The target was the ribonuclease P protein component from Flavobacteriales: MSYTYPKSERLKSKKDITSLFEKGKWQTCGNIRLIFTEAGASKIGVSVSKRYFKKATDRNRVKRLLRECYRLNKELFHQKFGATPHAMIFWVSAEMPKKYQLVEEDFIKLCKK

The starting nanobody, numbered sequentially along its chain, was: EVQLVESGGGLVQPGGSLTLSCAASGFFFGIMSMAWYRQAPGKKRELVAGIFVADFLLYMDSVKGRFTISRDNAKNSVYLQMNSLRAEDTAVYYCAAAVNGERGKLYWGQGTLVTVSS

All structures and outcomes here were predicted by computer, and none was measured in an experiment.

## Variant 1: position 100

The first edit put leucine in place of Asn100, a CDR3 residue that only grazed the target's Trp26, Gln27 and Thr28. Predicted binding was weaker than for the starting design. Leucine rested against Trp26 and Thr28, but binder Gly101 lost its backbone hydrogen bond to Trp26, which probably outweighed the added packing.

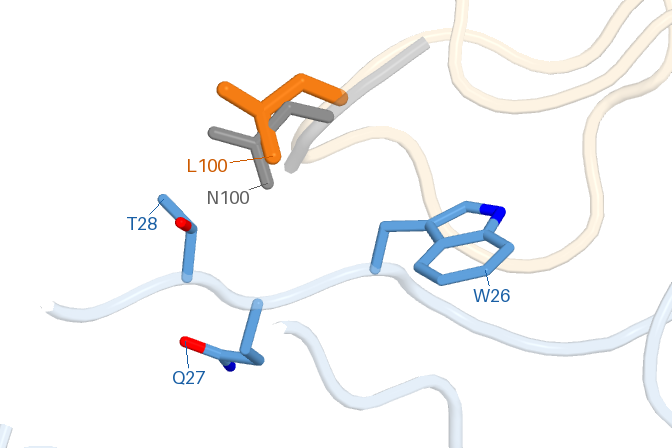
Leucine (orange) in place of Asn100 (gray), with target Trp26, Gln27 and Thr28 in blue. Throughout, dashed lines are the polar contacts of just the one model drawn; the discussion ignores those that don't recur across predictions.

## Variant 2: position 32

Glutamate went in place of Met32, which lay in CDR1 against the target's Trp26, Thr28 and Arg33. Predicted affinity decreased sharply. No reliable binding pose emerged, so one can only infer that a charge was poorly tolerated beside the tryptophan ring, even with an arginine nearby.

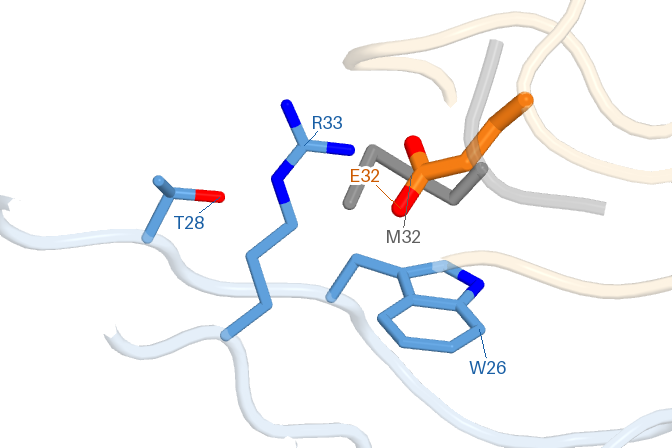
Glutamate in place of Met32, near target Trp26, Thr28 and Arg33.

## Variant 3: position 32

Asparagine was tried in place of the same Met32, facing target Trp26, Thr28 and Arg33. This was a much poorer predicted binder than the start, and it could not be placed with confidence. A short, polar side chain may have been unable to replace methionine's long, nonpolar contact.

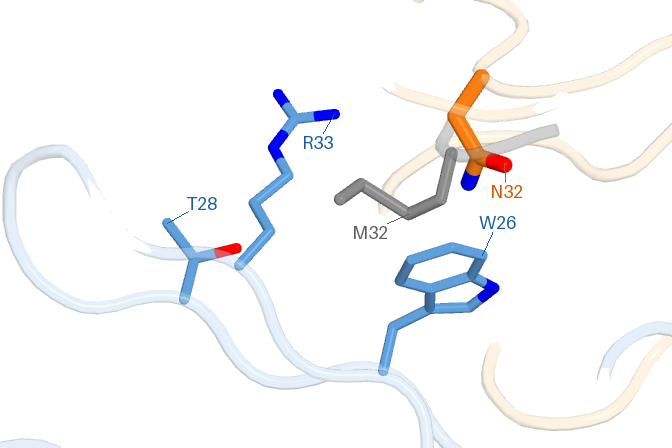
Asparagine in place of Met32, near target Trp26, Thr28 and Arg33.

## Variant 4: position 53

Alanine in place of Val53 shortened a CDR2 side chain that touched the target's Trp26, Arg33, Phe90 and Val92. Predicted binding was stronger, making this the running best. Alanine kept only Trp26 and Phe90, and binder Ala54 lost a backbone hydrogen bond to target Ser49, so the contacts did not explain the gain.

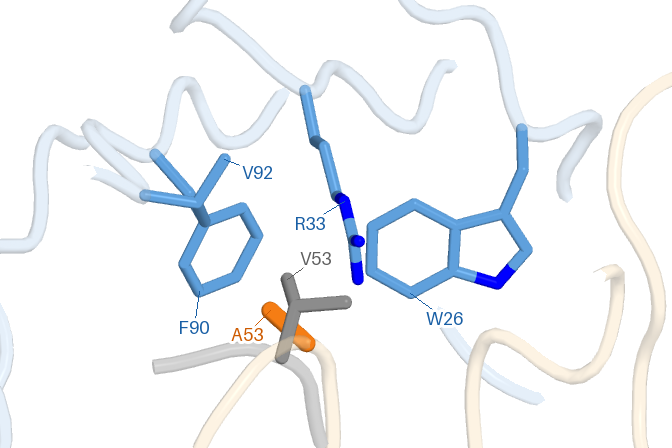
Alanine in place of Val53, with target Trp26, Arg33, Phe90 and Val92.

## Variant 5: position 58

Next came threonine in place of Leu58, which in the running best leaned on target Phe21. The edit was predicted to weaken binding greatly. Threonine merely brushed target Lys14, while binder Tyr37 lost its hydrogen bond to target Glu22 and binder Phe56 left target Met88. Threonine was probably too small and polar for this hydrophobic patch.

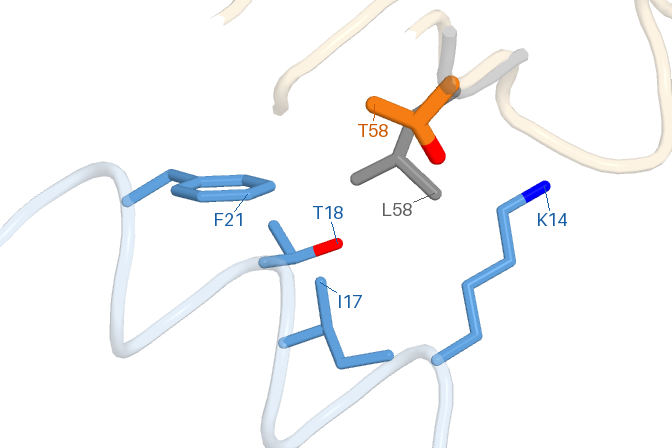
Threonine in place of Leu58, with target Lys14, Ile17, Thr18 and Phe21.

## Variant 6: position 106

This variant had asparagine in place of Leu106, a CDR3 residue lying against target Glu22. Predicted affinity fell far below that of the running best. Asparagine hardly reached Glu22, suggesting that this design depended on nonpolar packing there.

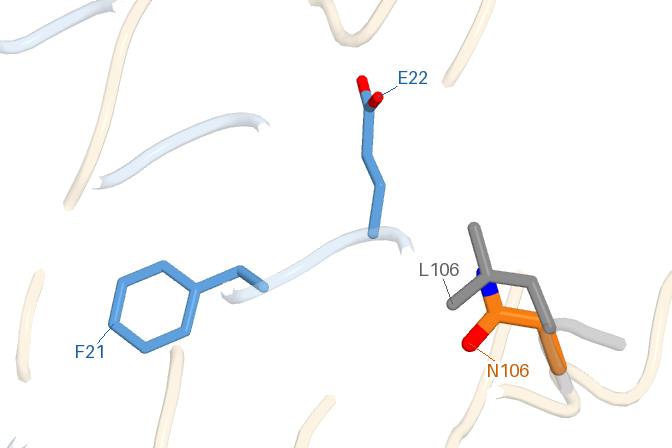
Asparagine in place of Leu106, beside target Phe21 and Glu22.

## Variant 7: position 105

Phenylalanine went in place of Lys105, which had no lasting contact with the target. Predicted affinity increased, and the edit joined Ala53 in the running best. The ring settled against target Glu22, as did binder Leu47, which left target Thr18. Binder Ser33 also gained a hydrogen bond to target Trp26. Covering the nonpolar stem of Glu22 plausibly helped.

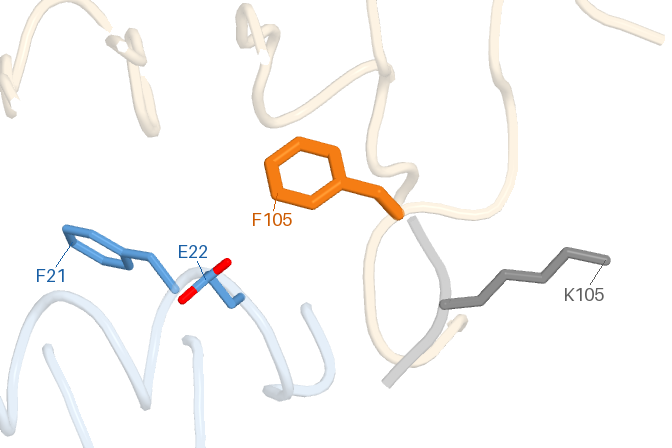
Phenylalanine in place of Lys105, beside target Phe21 and Glu22.

## Variant 8: position 56

Tyrosine in place of Phe56 added a hydroxyl to a CDR2 ring seated among target Ile17, Phe21 and Phe90. Predicted binding was about the same, and the edit was not kept. Tyrosine retained Ile17 and Phe90, so either ring appeared to suit the site.

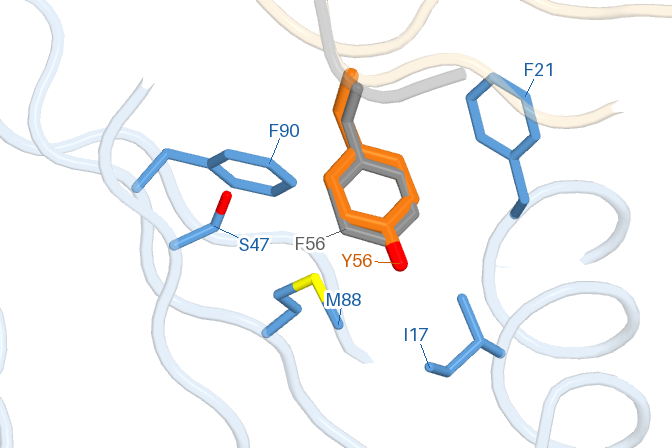
Tyrosine in place of Phe56, among target Ile17, Phe21, Met88 and Phe90.

## Variant 9: positions 58, 99, 100 and 105

Four edits came together: phenylalanine in place of Leu58, alanine in place of Val99, aspartate in place of Asn100 and tyrosine in place of Phe105. On the target, Leu58 had touched Ile17, Thr18 and Phe21, Val99 had grazed Trp26, Asn100 had met Thr28, and Phe105 had covered Glu22. The combination was a far poorer predicted binder than the running best.

Phe58 traded target Phe21 for Lys14, Ala99 made no stable contact, and Asp100 hydrogen-bonded to Thr28. Tyr105 bonded to the Phe21 backbone instead of covering Glu22, and binder Met32 came off target Trp26 and Arg33. Lost packing may have outweighed the new polar contacts, though no single edit could be blamed.

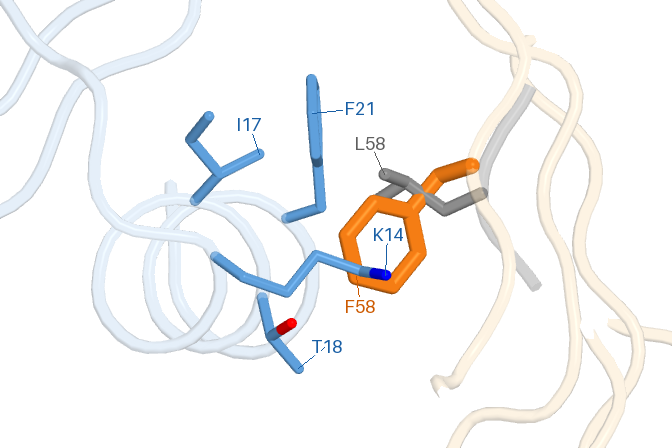
Phenylalanine in place of Leu58, with target Lys14, Ile17, Thr18 and Phe21.

## Variant 10: position 53

Valine returned in place of Ala53, which touched target Trp26 and Phe90. Predicted affinity was essentially unchanged, so alanine stayed. Valine again reached target Arg33 and Val92, and binder Asp55 exchanged a hydrogen bond to target Ser49 for a salt bridge to Arg51. Alanine's earlier advantage seemed to depend on the surrounding sequence.

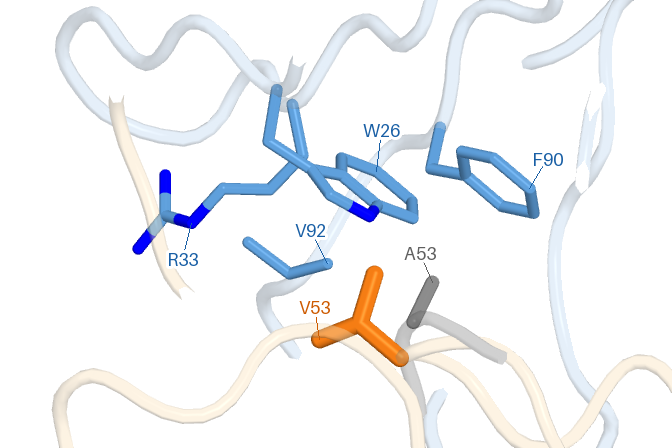
Valine in place of Ala53, with target Trp26, Arg33, Phe90 and Val92.

## Variant 11: position 104

Arginine was put in place of Gly104, whose backbone hydrogen-bonded to that of target Gly24. This was predicted to weaken binding. The bond survived and arginine touched target Lys23, but binder Phe105 and Ala53 parted from target Glu22 and Trp26, respectively. A bulky side chain may have shifted the loop.

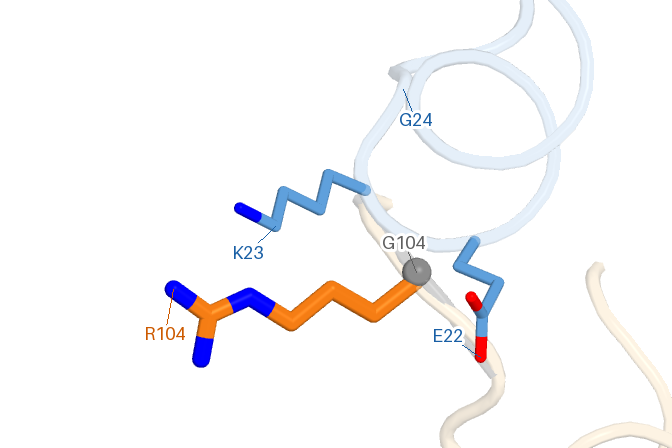
Arginine in place of Gly104, near target Glu22, Lys23 and Gly24.

## Variant 12: positions 33, 53, 56 and 106

This variant combined glycine in place of Ser33, valine in place of Ala53, tyrosine in place of Phe56 and proline in place of Leu106. On the target, Ser33 had hydrogen-bonded to Trp26, Ala53 had touched Trp26 and Phe90, and Phe56 had sat among Ile17, Phe21 and Phe90. Leu106 no longer had a steady partner. The result was a better predicted binder, and all four edits entered the running best.

Val53 added target Arg33 and Tyr56 added target Met88, while Gly33 and Pro106 made no persistent contact. Binder Ala54 and Asp55 regained their links to target Ser49 and Arg51. Since the valine and tyrosine edits had each been neutral alone, the gain perhaps came from glycine or proline reshaping the backbone, or from the combination.

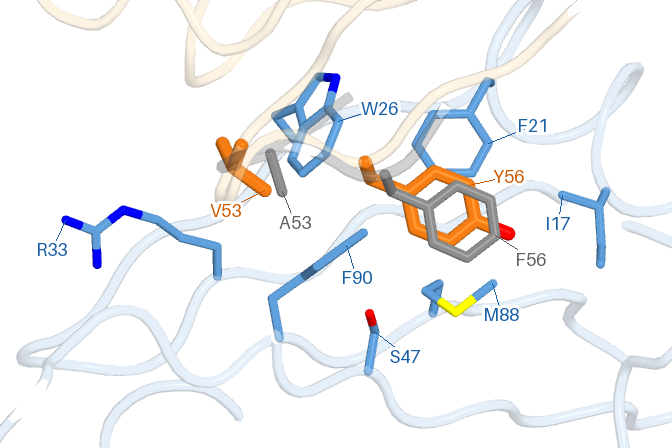
Tyrosine in place of Phe56 and valine in place of Ala53, with target Ile17, Phe21, Trp26, Arg33, Met88 and Phe90.

## Variant 13: positions 52, 56, 103 and 104

The edits were methionine in place of Phe52, aspartate in place of Tyr56, tyrosine in place of Arg103 and phenylalanine in place of Gly104. Phe52 had rested on target Phe21 and Trp26, and Tyr56 on the hydrophobic patch around Phe90. Arg103 had paired with target Glu38, and Gly104 with the Gly24 backbone. Predicted binding was much weaker, with no trustworthy pose. Removing two central aromatic rings and introducing a charge there was a plausible cause, but the edits could not be separated.

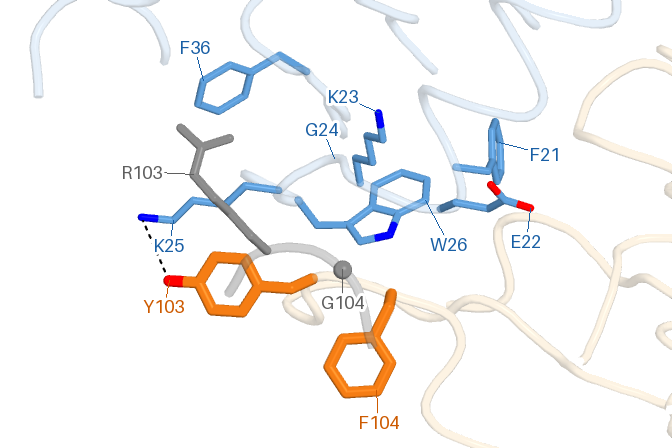
Tyrosine in place of Arg103 and phenylalanine in place of Gly104, near target Phe21 through Trp26 and Phe36.

## Variant 14: position 103

Aspartate in place of Arg103 reversed the charge of a residue that lay along target Gly24 and Lys25 and formed a salt bridge with Glu38. Predicted affinity held steady, and the running best kept arginine. Aspartate still touched Lys25, and binder Gly104 gained a backbone hydrogen bond to target Lys23. The salt bridge therefore looked dispensable.

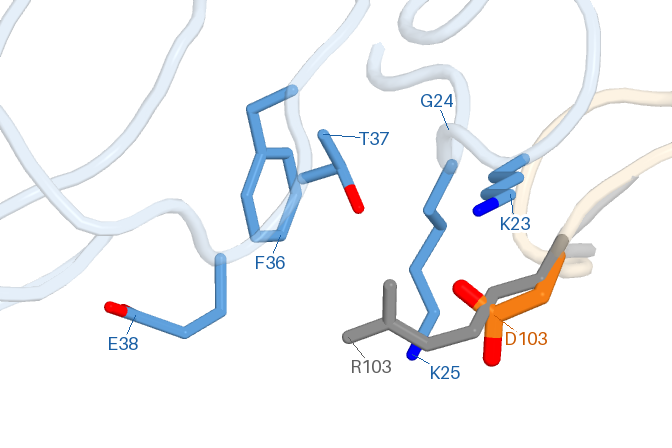
Aspartate in place of Arg103, near target Lys23, Gly24, Lys25 and Glu38.

## Variant 15: positions 29, 32, 53 and 98

Serine in place of Phe29 came with asparagine in place of Met32, alanine in place of Val53 and serine in place of Ala98. Phe29 had lacked a regular contact. Met32 and Val53 had both touched target Trp26 and Arg33, Val53 also Phe90, and Ala98 had skimmed Trp26. Predicted affinity decreased relative to the running best.

Asn32 stayed on Trp26 and hydrogen-bonded to Arg33, Ser98 bonded to Trp26, Ala53 lost Arg33, and Ser29 remained unengaged. The new bonds may not have repaid the lost packing on Arg33, though each edit's share was unknown.

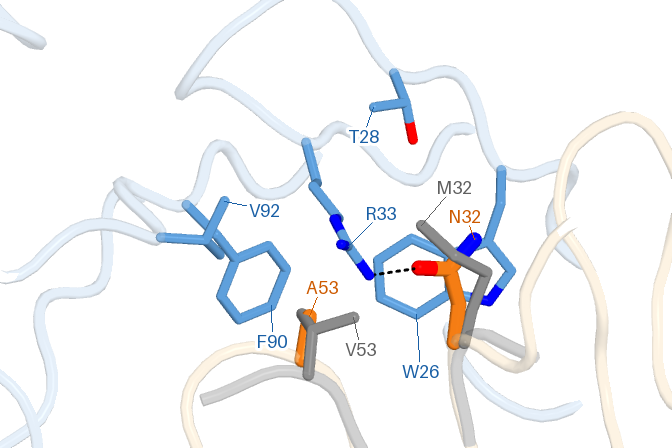
Alanine in place of Val53 and asparagine in place of Met32, with target Trp26, Arg33 and Phe90.

## Variant 16: position 100

Aspartate went in place of Asn100, which by then hydrogen-bonded to target Thr28. There was no clear change in predicted binding, and asparagine stayed. Aspartate bonded to both the side chain and backbone of Thr28, apparently filling the same role.

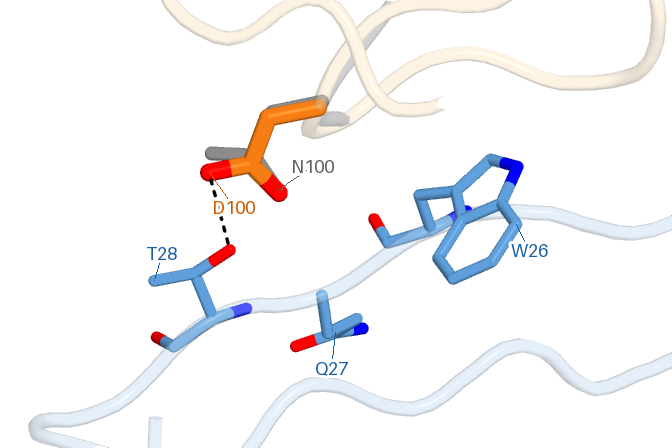
Aspartate in place of Asn100, with target Trp26, Gln27 and Thr28.

## Variant 17: position 101

Aspartate was tried in place of Gly101, whose backbone paired with that of target Trp26. It was a comparable predicted binder and was not carried forward. Aspartate kept that pairing and added a salt bridge to target Lys25 and a hydrogen bond to Gln27, perhaps only offsetting the cost of shedding water.

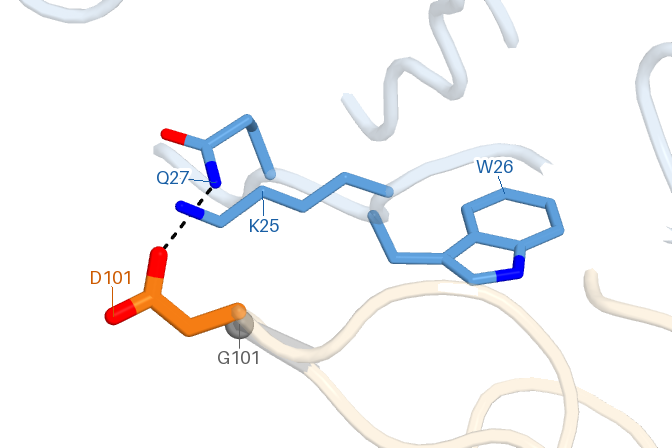
Aspartate in place of Gly101, with target Lys25, Trp26 and Gln27.

## What the predictions favored

Variant 12 was best overall, with far stronger predicted binding than the start, from which it differed by Gly33, Tyr56, Phe105 and Pro106: EVQLVESGGGLVQPGGSLTLSCAASGFFFGIMGMAWYRQAPGKKRELVAGIFVADYLLYMDSVKGRFTISRDNAKNSVYLQMNSLRAEDTAVYYCAAAVNGERGFPYWGQGTLVTVSS

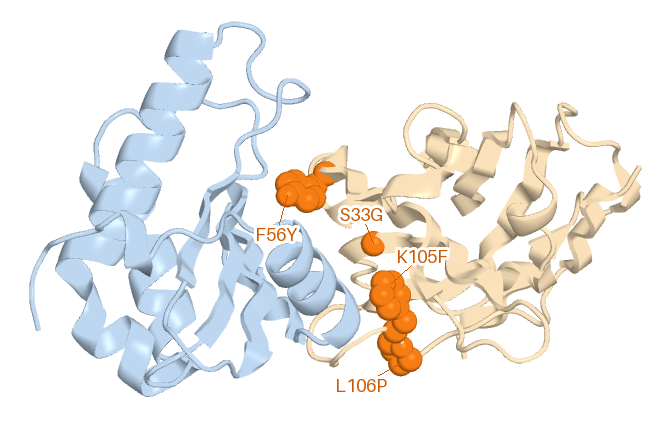
The final complex, with the target pale blue, the binder pale orange and side chains differing from the start as orange spheres.

The predictions favored nonpolar cover for the target's Ile17, Phe21, Trp26, Met88 and Phe90. On the binder, that meant methionine at 32, phenylalanine at 52 (never edited alone), alanine or valine at 53, phenylalanine or tyrosine at 56, and leucine at 58. They also favored a hydrophobic CDR3 residue, such as Phe105, against target Glu22.

Around that core, binder positions 101 and 104 paired with the backbone of target Trp26 and Gly24, with glycine preferred over arginine at 104. Binder Tyr37, Asp55 and Asp61 made polar contacts with target Glu22, Arg51 and Lys14, although none was varied. Asparagine or aspartate suited position 100, and changing the charge at 101 or 103 made little difference. The predictions argued against polar side chains at 32 or 58, leucine at 100, asparagine at 106, and giving up packing for extra hydrogen bonds.